Client: The target is a restriction endonuclease, with the sequence MAAFTDAVHDALADALAERLPGFDWTTEERVRRTPVDVAGETADRRVFVEVEMRRADPANNPVKLARYADAGDFDRPVFLVQAFSDYYALDTGGVSSKRANAEFVGALADDHVPGFAYRALDLPLAPPKHGEYAEEWRPAVDALADELVELV

The starting minibinder is QSSSTAELFRAFLKMFEEIDEKAEEEGSKDDASKALQALVKRLRKVFKDYSGGGSSSEEEEELEEEEEDQ

Structure prediction before any mutation:
């Protein structure tokens, strides 16, 4: 896992722990064999946050997590949030098909899988190239955490 | 629509789980990723056609054609 991606996950978990102290926040929590970037839970619910920097198939984790929910793997309702970097934003103002695919799957899972809810959010940063950190990435993480507070 | 939509979606989830498990056994994760992308694309087109809006396949298809891996 890249150092920048690790830093983003850690910073987001810290920002959420500060804002939502009633949740227990962790990074890289494993759901079956799938690590989830940031996970939080209370006695009543689980929240999973996936940070999508430039992955070619961002629908992957929504499909897997929706299947796990449908199979009865969770003992509480699950809320999945995907936060998409500017890699998925088009110059025309729309979103890439990669993001649209993920949102499509997430929306269907929200509608049809009991105990599973989904939202897509923005992570307003351009993902860096190898070994670099994005400019102004900490404010972007804080903004994402602020949005998450309003959703959960 | 919701009944057949739900059945189609659950079939899709199960189908991908089987593909993913086979790919893991064979060490071919790239194949599973490509299969997922293709299956979701087809599912989107089917749901577009099924919901009555599918003949208007405009910006999403163009955007997808313009997008290349970096």
């Amino acid at each position: 896992m890249a150092a920048f991606t690790d830093a983003v996950h850690d910073a987001l978990a810290d920002a959420l722990a500060e804002r939502l102290p009633g949740f227990d926040w962790t990074t890289e929590e494993r759901v079956r064999r799938t690590p989830v970037d940031v996970a939080g839970e209370t006695a009543d619910r689980r929240v999973f946050v996936e940070v999508e920097m430039r992955r070619a198939d961002p629908a992957n984790n929504p499909v897997k997590l929706a299947r796990y929910a449908d199979a009865g793997d969770f003992d509480r309702p699950v809320f999945l949030v995907q936060a998409f970097s500017d890699y998925y934003a088009l110059d025309t103002g729309g979103v890439s098909s990669k993001r649209a695919n993920a949102e499509f799957v997430g929306a269907l899972a929200d509608d049809h899988v009991p105990g599973f809810a989904y939202r897509a959010l923005d992570l307003p940063l351009a993902p860096p190239k190898h070994g670099e950190y994005a400019e102004e990435w900490r404010p972007a993480v804080d903004a994402l955490a602020d949005e998450l507070v309003e959703l959960v | 629509q919701s009944s057949s939509t739900a059945e189609l979606f659950r079939a899709f989830l199960k189908m991908f789980e089987e593909i993913d498990e086979k790919a893991e056994e064979e060490g071919s994760k790239d194949d599973a990723s490509k299969a997922l992308q293709a299956l979701v694309k087809r599912l989107r087109k089917v749901f577009k056609d099924y919901s009555g809006g599918g003949s208007s396949s405009e910006e999403e298809e163009e955007l997808e054609e313009e997008e290349e891996d970096q």

Consultant: All the structures and binding outcomes here come from computation, and none from measurement.

Client: The first step is p.Gln37Leu/p.Val40His in the binder. Does it gain or lose predicted affinity?

Consultant: It loses a great deal of predicted affinity, so the starting design remains the incumbent. In the binder's second helix, Gln37 rests against target Asp57, and Val40 against Asn101 and Val105. The variant has no reliable placement on the target. A larger, polar histidine may fit poorly in valine's spot, but either mutation could be responsible.

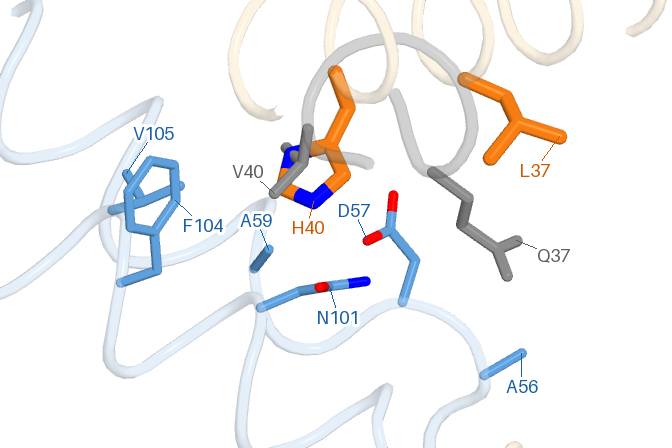
Binder p.Gln37Leu/p.Val40His near target Asp57, Asn101 and Val105, with old side chains gray, new ones orange and target residues blue. The close-ups each come from a single predicted structure, whose polar contacts are dashed; only those that persist from model to model count as bonds in the text.

Client: Would p.Phe9Leu/p.Leu43Trp be expected to raise or lower binding?

Consultant: Lower it sharply, most likely. Phe9, in the binder's first helix, lies against target Val105, Leu108 and Ala109, while binder Leu43 meets target Phe104. Again the modelled complex is too uncertain to read. Shrinking one side chain while enlarging the other may spoil the fit to this hydrophobic patch.

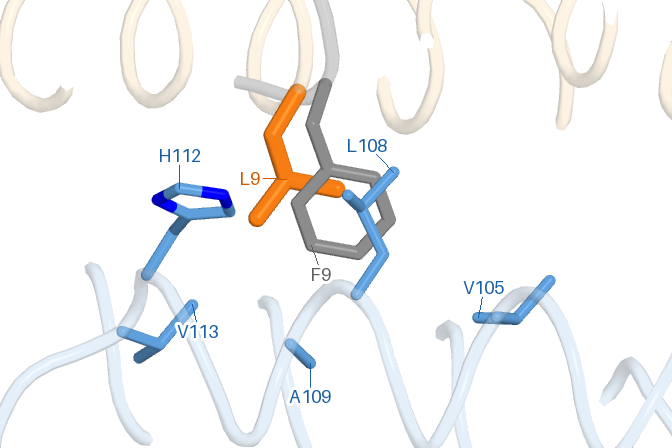
Binder p.Phe9Leu beside target Val105, Leu108 and Ala109.

Client: Is p.Ala6Thr tolerated without loss of computed affinity?

Consultant: Yes, and predicted affinity even improves, making this the incumbent. Ala6 in the first helix only leans on target His112; threonine keeps that contact and adds a hydrogen bond, which plausibly explains the gain. The binder also shifts. Its Leu43 reaches target Leu108 and its Arg44 bonds to the backbone of target Ala100, while its Thr5 and Gln37 lose their packing.

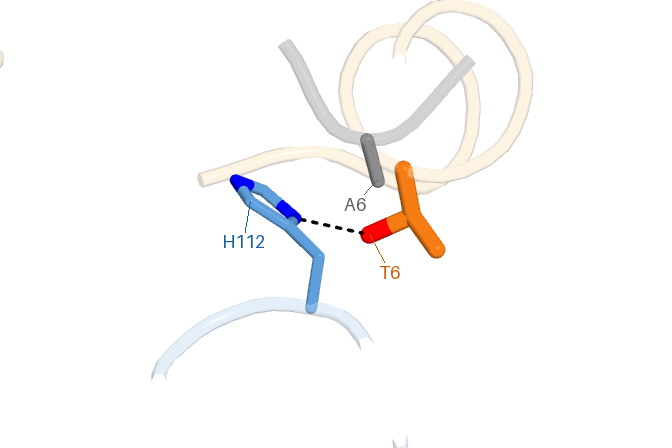
Binder p.Ala6Thr beside target His112.

Client: What happens to modelled affinity with p.Phe16Trp/p.Glu17His?

Consultant: It drops in the prediction, and the incumbent stays. Both sit in the first helix. Tryptophan keeps phenylalanine's contact with target Val63 and adds a hydrogen bond to Asn60. Histidine still touches target Arg67 but gives up glutamate's salt bridges to Arg32 and Arg67. Binder Glu24 also loses its bridge to target Arg33, so the combined loss of charge pairing may be the cost.

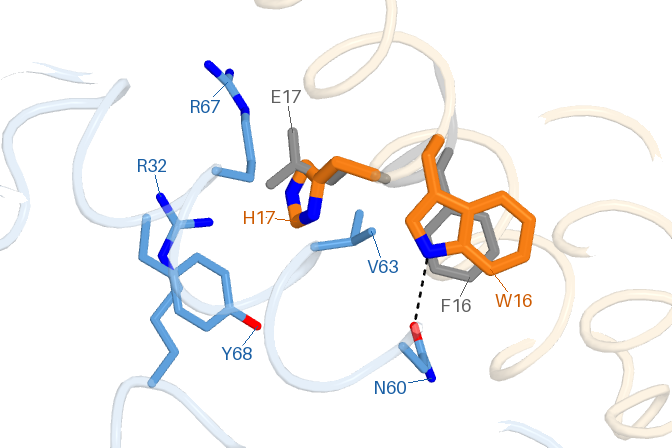
Binder p.Phe16Trp/p.Glu17His with target Arg32, Asn60, Val63 and Arg67.

Client: Is p.Leu13Met/p.Ser56Thr predicted to raise or lower binding?

Consultant: Lower it, according to the model. Binder Leu13 nestles against target Val63, Ala66 and Arg67, and the longer methionine also reaches Asp70. But the binder moves, pulling its Leu36 off target Ala59 and Asn60 and breaking Arg44's bond to target Ala100. Loop position 56 has no lasting contact either way. Branched leucine may seat the helix better, though the mutations are not separated.

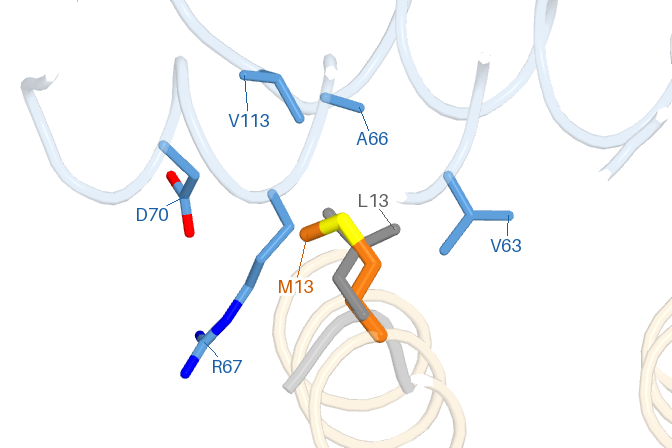
Binder p.Leu13Met among target Val63, Ala66, Arg67 and Asp70.

Client: Is p.Gln1Trp tolerated?

Consultant: No, predicted affinity falls. Gln1, at the binder's tip, only grazes target Asp111 and His112. Tryptophan lies against both and hydrogen-bonds to Asp111, so the contacts do not explain the loss.

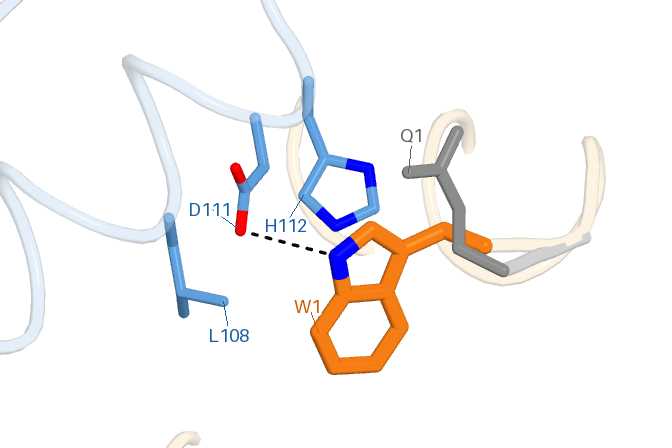
Binder p.Gln1Trp near target Asp111 and His112.

Client: Does p.Ser2His/p.Ser33Arg/p.Lys41Arg gain or lose predicted affinity?

Consultant: It gains in the model and becomes the incumbent. His2 brushes target His112, where serine had no stable contact. In the second helix, Arg33 gives up serine's hydrogen bond to target Asp57 and hardly meets it, and position 41 stays unengaged. The binder resettles: its Glu21 pairs with target Arg32 and its Leu36 gains Asp57 and Val63, while its Phe9 leaves target Val105 and its Phe12 leaves Val63. The new seating may matter, but no single mutation can take the credit.

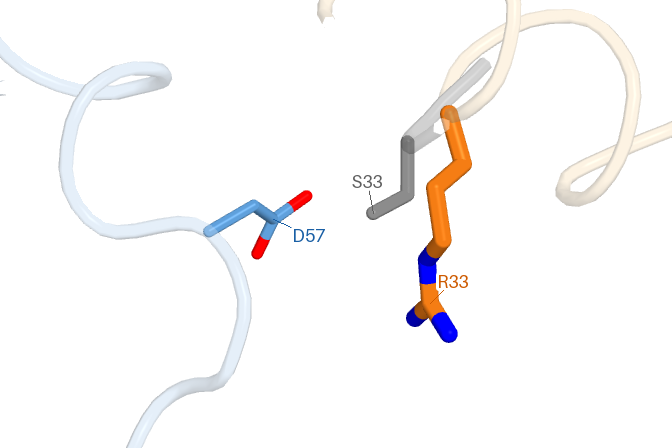
Binder p.Ser33Arg beside target Asp57.

Client: Which way would p.Thr5Lys/p.Asp31Arg be expected to move binding?

Consultant: Up, the prediction says, so both are carried forward. Binder position 5 only skims target His112 before and after, and position 31 has no persistent partner. Contacts offer no explanation, although making this acidic binder less negative might help.

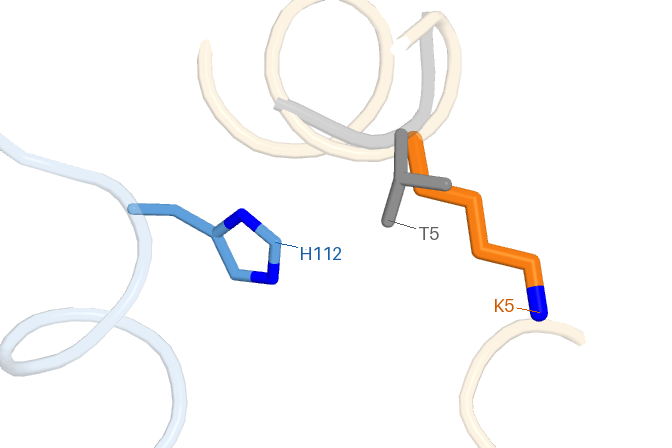
Binder p.Thr5Lys near target His112.

Client: On this incumbent, is p.Phe16Trp/p.Glu17His tolerated?

Consultant: Yes, with predicted affinity about unchanged, so the incumbent holds. Trp16 now covers target Lys64 as well as Val63, and His17 trades glutamate's salt bridges for packing on target Arg67 and Tyr68. Binder Asp20 loses its bridge to Lys64 and Leu13 leaves Val63, but binder Lys14 no longer sits close to the like-charged Arg67. These effects may cancel. The same pair evidently fares differently in different backgrounds.

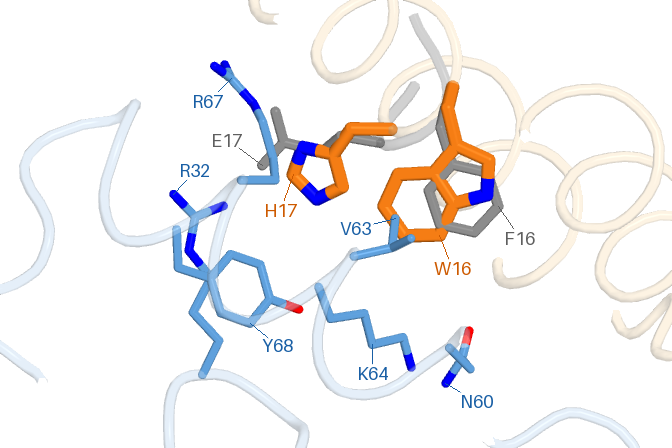
Binder p.Phe16Trp/p.Glu17His with target Val63, Lys64, Arg67 and Tyr68.

Client: Does p.Val40Ile gain or lose modelled affinity?

Consultant: Neither; computed affinity is conserved, and valine stays. Binder Val40 now touches only target Asn101. Isoleucine extends to Phe104 and Val105 as the binder shifts, so there seems to be room for an extra methyl group, but no reward.

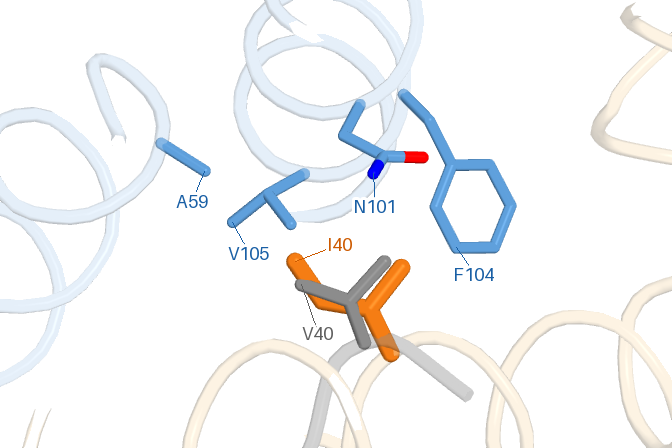
Binder p.Val40Ile against target Asn101, Phe104 and Val105.

Client: Would p.Glu21Pro/p.Glu66Val be expected to raise or lower binding?

Consultant: Lower it, the model suggests. Proline removes binder Glu21's salt bridge to target Arg32, and binder Glu24 loses its own to target Arg33. Lacking a backbone amide hydrogen, proline may also distort the first helix. Position 66, in the binder's tail, has no regular contact with either side chain.

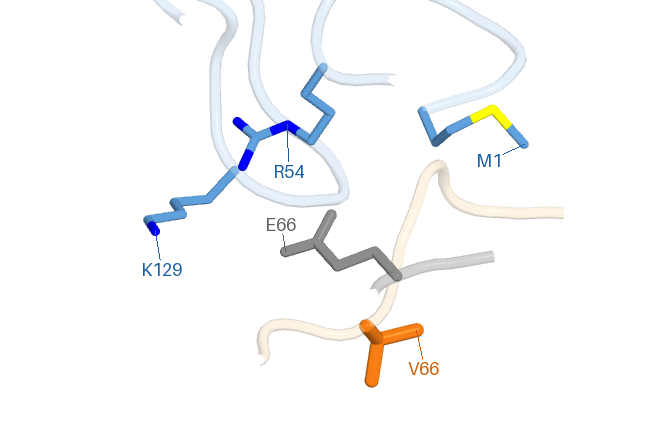
Binder p.Glu66Val with target Met1, Arg54 and Lys129.

Client: Is p.Gln1Asn/p.Phe16Trp tolerated?

Consultant: Yes, and predicted affinity rises, giving a new incumbent. Position 1 is free of the target before and after. Trp16 spans target Val63 and Lys64, where phenylalanine met only Val63, and binder His2 now bonds to target Asp111 and rests on His112. Binder Asp20's bridge to Lys64 goes, as does the like-charge proximity of binder Lys14 and target Arg67. The broader ring may help, but it is not tested alone.

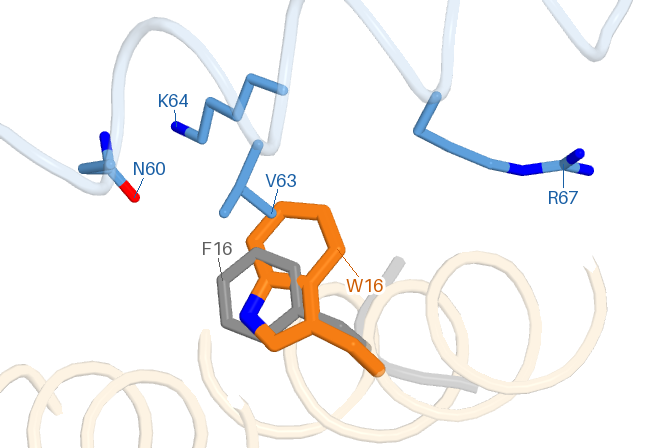
Binder p.Phe16Trp against target Val63 and Lys64.

Client: How does computed affinity respond to p.Leu36Lys/p.Gln37Leu?

Consultant: It is about level in the prediction, so neither is kept. Binder Leu36 lies across target Asp57, Ala59, Asn60 and Val63; lysine replaces all that with a hydrogen bond to Asn60. Leu37 just brushes target Asn101, where glutamine was unengaged. The binder shifts, bringing its Phe9 and Phe12 onto target Val105, which may offset the losses, including His2's bond to target Asp111.

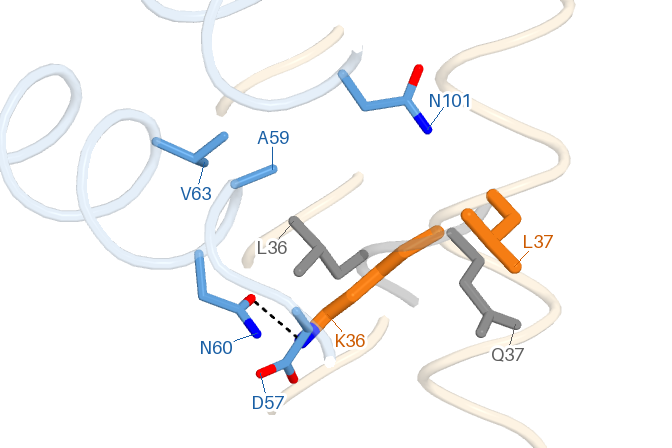
Binder p.Leu36Lys/p.Gln37Leu near target Asp57, Asn60, Val63 and Asn101.

Client: Is p.Phe9Val/p.Gly53Ile/p.Glu65Asp predicted to raise or lower binding?

Consultant: Neither; predicted binding hardly moves, and the incumbent stands. Valine keeps Phe9's contacts with target Leu108 and His112 but loses Ala109 and Val113. Ile53 gives a previously unengaged binder loop a hold on target Glu103 and Ala107, while Asp65 drops glutamate's faint contact with target Tyr87 and Lys98. The new loop packing, with added contacts from the first helix to target Asp111 and His112, may make up for the missing ring.

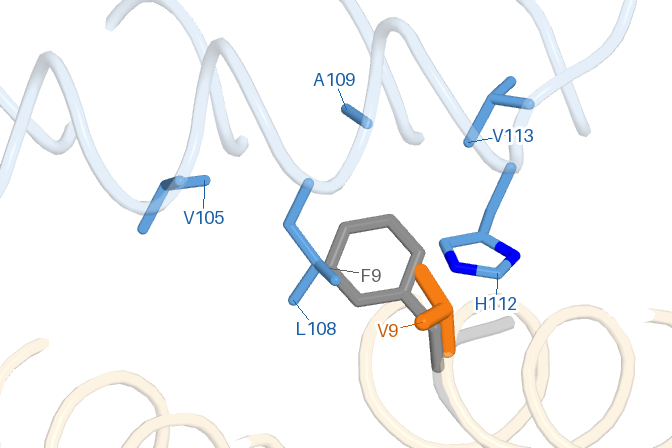
Binder p.Phe9Val beside target Leu108, Ala109, His112 and Val113.

Client: Is p.Glu17His/p.Glu67Lys tolerated?

Consultant: Yes, with modelled affinity unchanged, and it is not adopted. His17 again exchanges the salt bridges for packing on target Arg67 and Tyr68, perhaps an even trade, and binder Arg44 loses its bond to target Ala100. In the tail, Glu67 scarcely reaches target Arg54, so reversing its charge has little to disrupt.

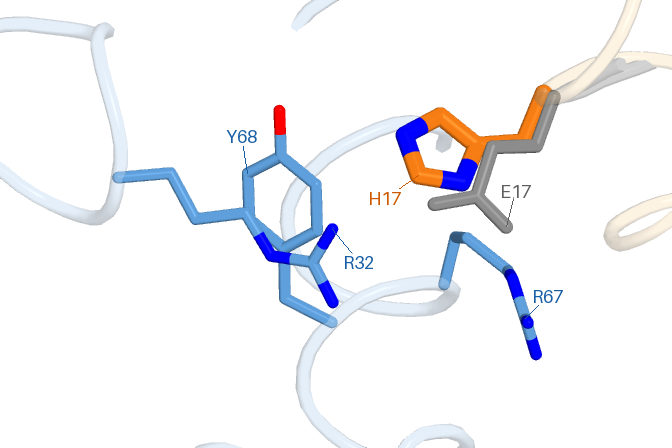
Binder p.Glu17His with target Arg32, Arg67 and Tyr68.

Client: Does p.Glu17His/p.Gln37Leu gain or lose computed affinity?

Consultant: It loses predicted affinity. His17 hydrogen-bonds to target Arg32 and touches Arg67, but has neither the salt bridges nor the Tyr68 contact. Leu37 only grazes target Asn101, probably leaving a greasy side chain exposed. A new backbone bond from binder Gly53 to target Glu103 appears insufficient to compensate.

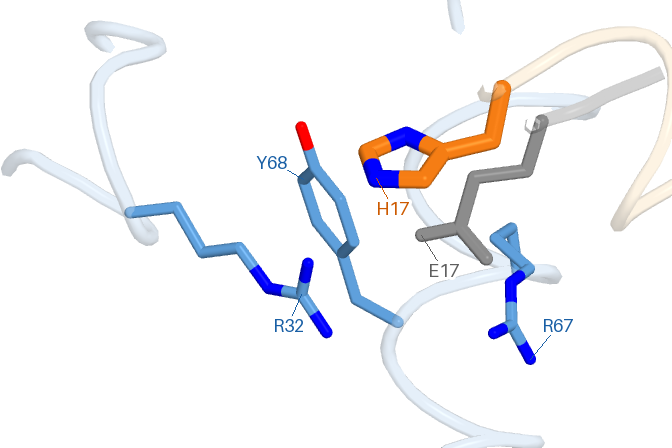
Binder p.Glu17His shown with target Arg32, Arg67 and Tyr68.

Client: Would p.Glu17His/p.Glu62Ile be expected to raise or lower binding?

Consultant: Neither, most likely, so the incumbent remains. In place of the salt bridges, His17 hydrogen-bonds to target Arg67 and lies against it and Tyr68. Position 62, in the binder's third helix, has no stable partner as glutamate or isoleucine.

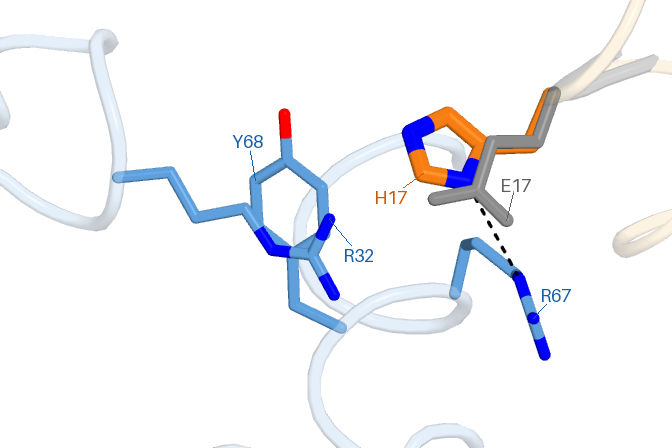
Binder p.Glu17His near target Arg32, Arg67 and Tyr68.

Client: Is p.Glu17His tolerated on its own?

Consultant: Yes, with predicted affinity about the same, so glutamate stays. The salt bridges go, as does binder Arg44's bond to target Ala100, yet histidine's packing on target Arg67 and Tyr68 seems to substitute. Both earlier His17 variants that fared worse lacked that Tyr68 contact. This result also hints that Leu37 contributes to the loss with p.Glu17His/p.Gln37Leu.

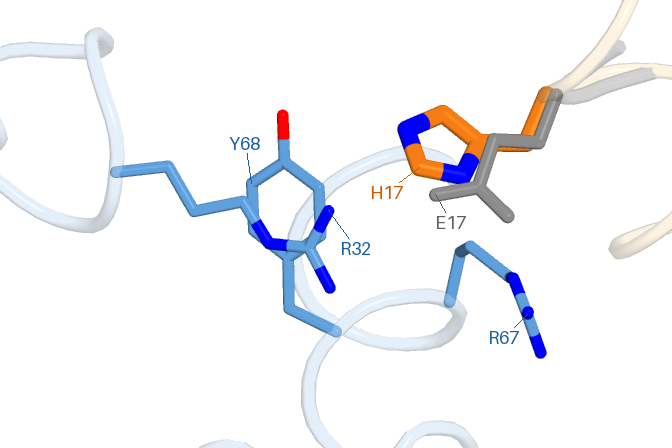
Binder p.Glu17His beside target Arg32, Arg67 and Tyr68.

Client: Which design is best overall?

Consultant: The incumbent, carrying p.Gln1Asn/p.Ser2His/p.Thr5Lys/p.Ala6Thr/p.Phe16Trp/p.Asp31Arg/p.Ser33Arg/p.Lys41Arg. It is predicted to bind far better than the starting design, with a confidently modelled interface. Its sequence is NHSSKTELFRAFLKMWEEIDEKAEEEGSKDRARKALQALVRRLRKVFKDYSGGGSSSEEEEELEEEEEDQ

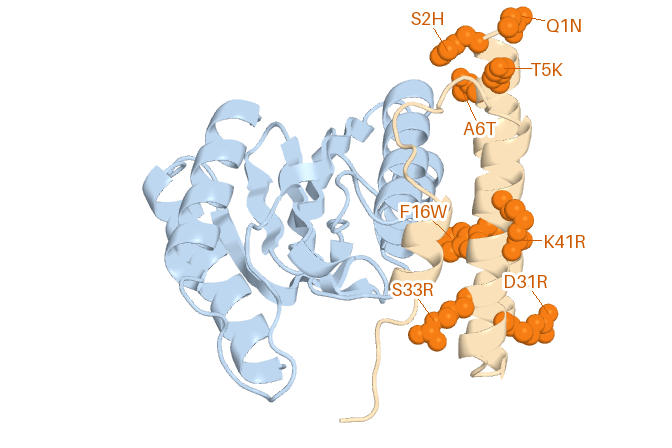
The final complex, with the target pale blue, the binder pale orange and side chains that differ from the start as orange spheres.

Client: What does this target want from a binder?

Consultant: The predictions favor a hydrophobic center carried by two binder helices. Phe9 and Leu43, with Phe47 and Tyr50 from the following loop, cover the target helix around Phe104 and Leu108. Leu13, Trp16, Leu36 and Leu39 cover the stretch around target Val63, and position 40 suits valine or isoleucine beside target Asn101. Smaller residue 9 and polar residue 36 hold level only alongside other mutations and new contacts.

At the rim, they favor hydrogen-bonding side chains: Thr6 at target His112, the only gain traced to a single mutation, along with His2 at target Asp111 and Arg44 at target Ala100 and Asn101. Binder Arg10 pairs with target Asp70, and position 17 takes either glutamate facing target Arg32 and Arg67 or histidine reaching Tyr68. The binder's third helix adds contacts around target Leu90 and Lys98.

They disfavor tryptophan at binder position 1 and, less certainly because these come with other mutations, methionine at 13, proline at 21 and leucine at 37. Most of all, they argue against p.Gln37Leu/p.Val40His and p.Phe9Leu/p.Leu43Trp, which both alter the hydrophobic center. Extra contacts alone do not guarantee better predicted binding.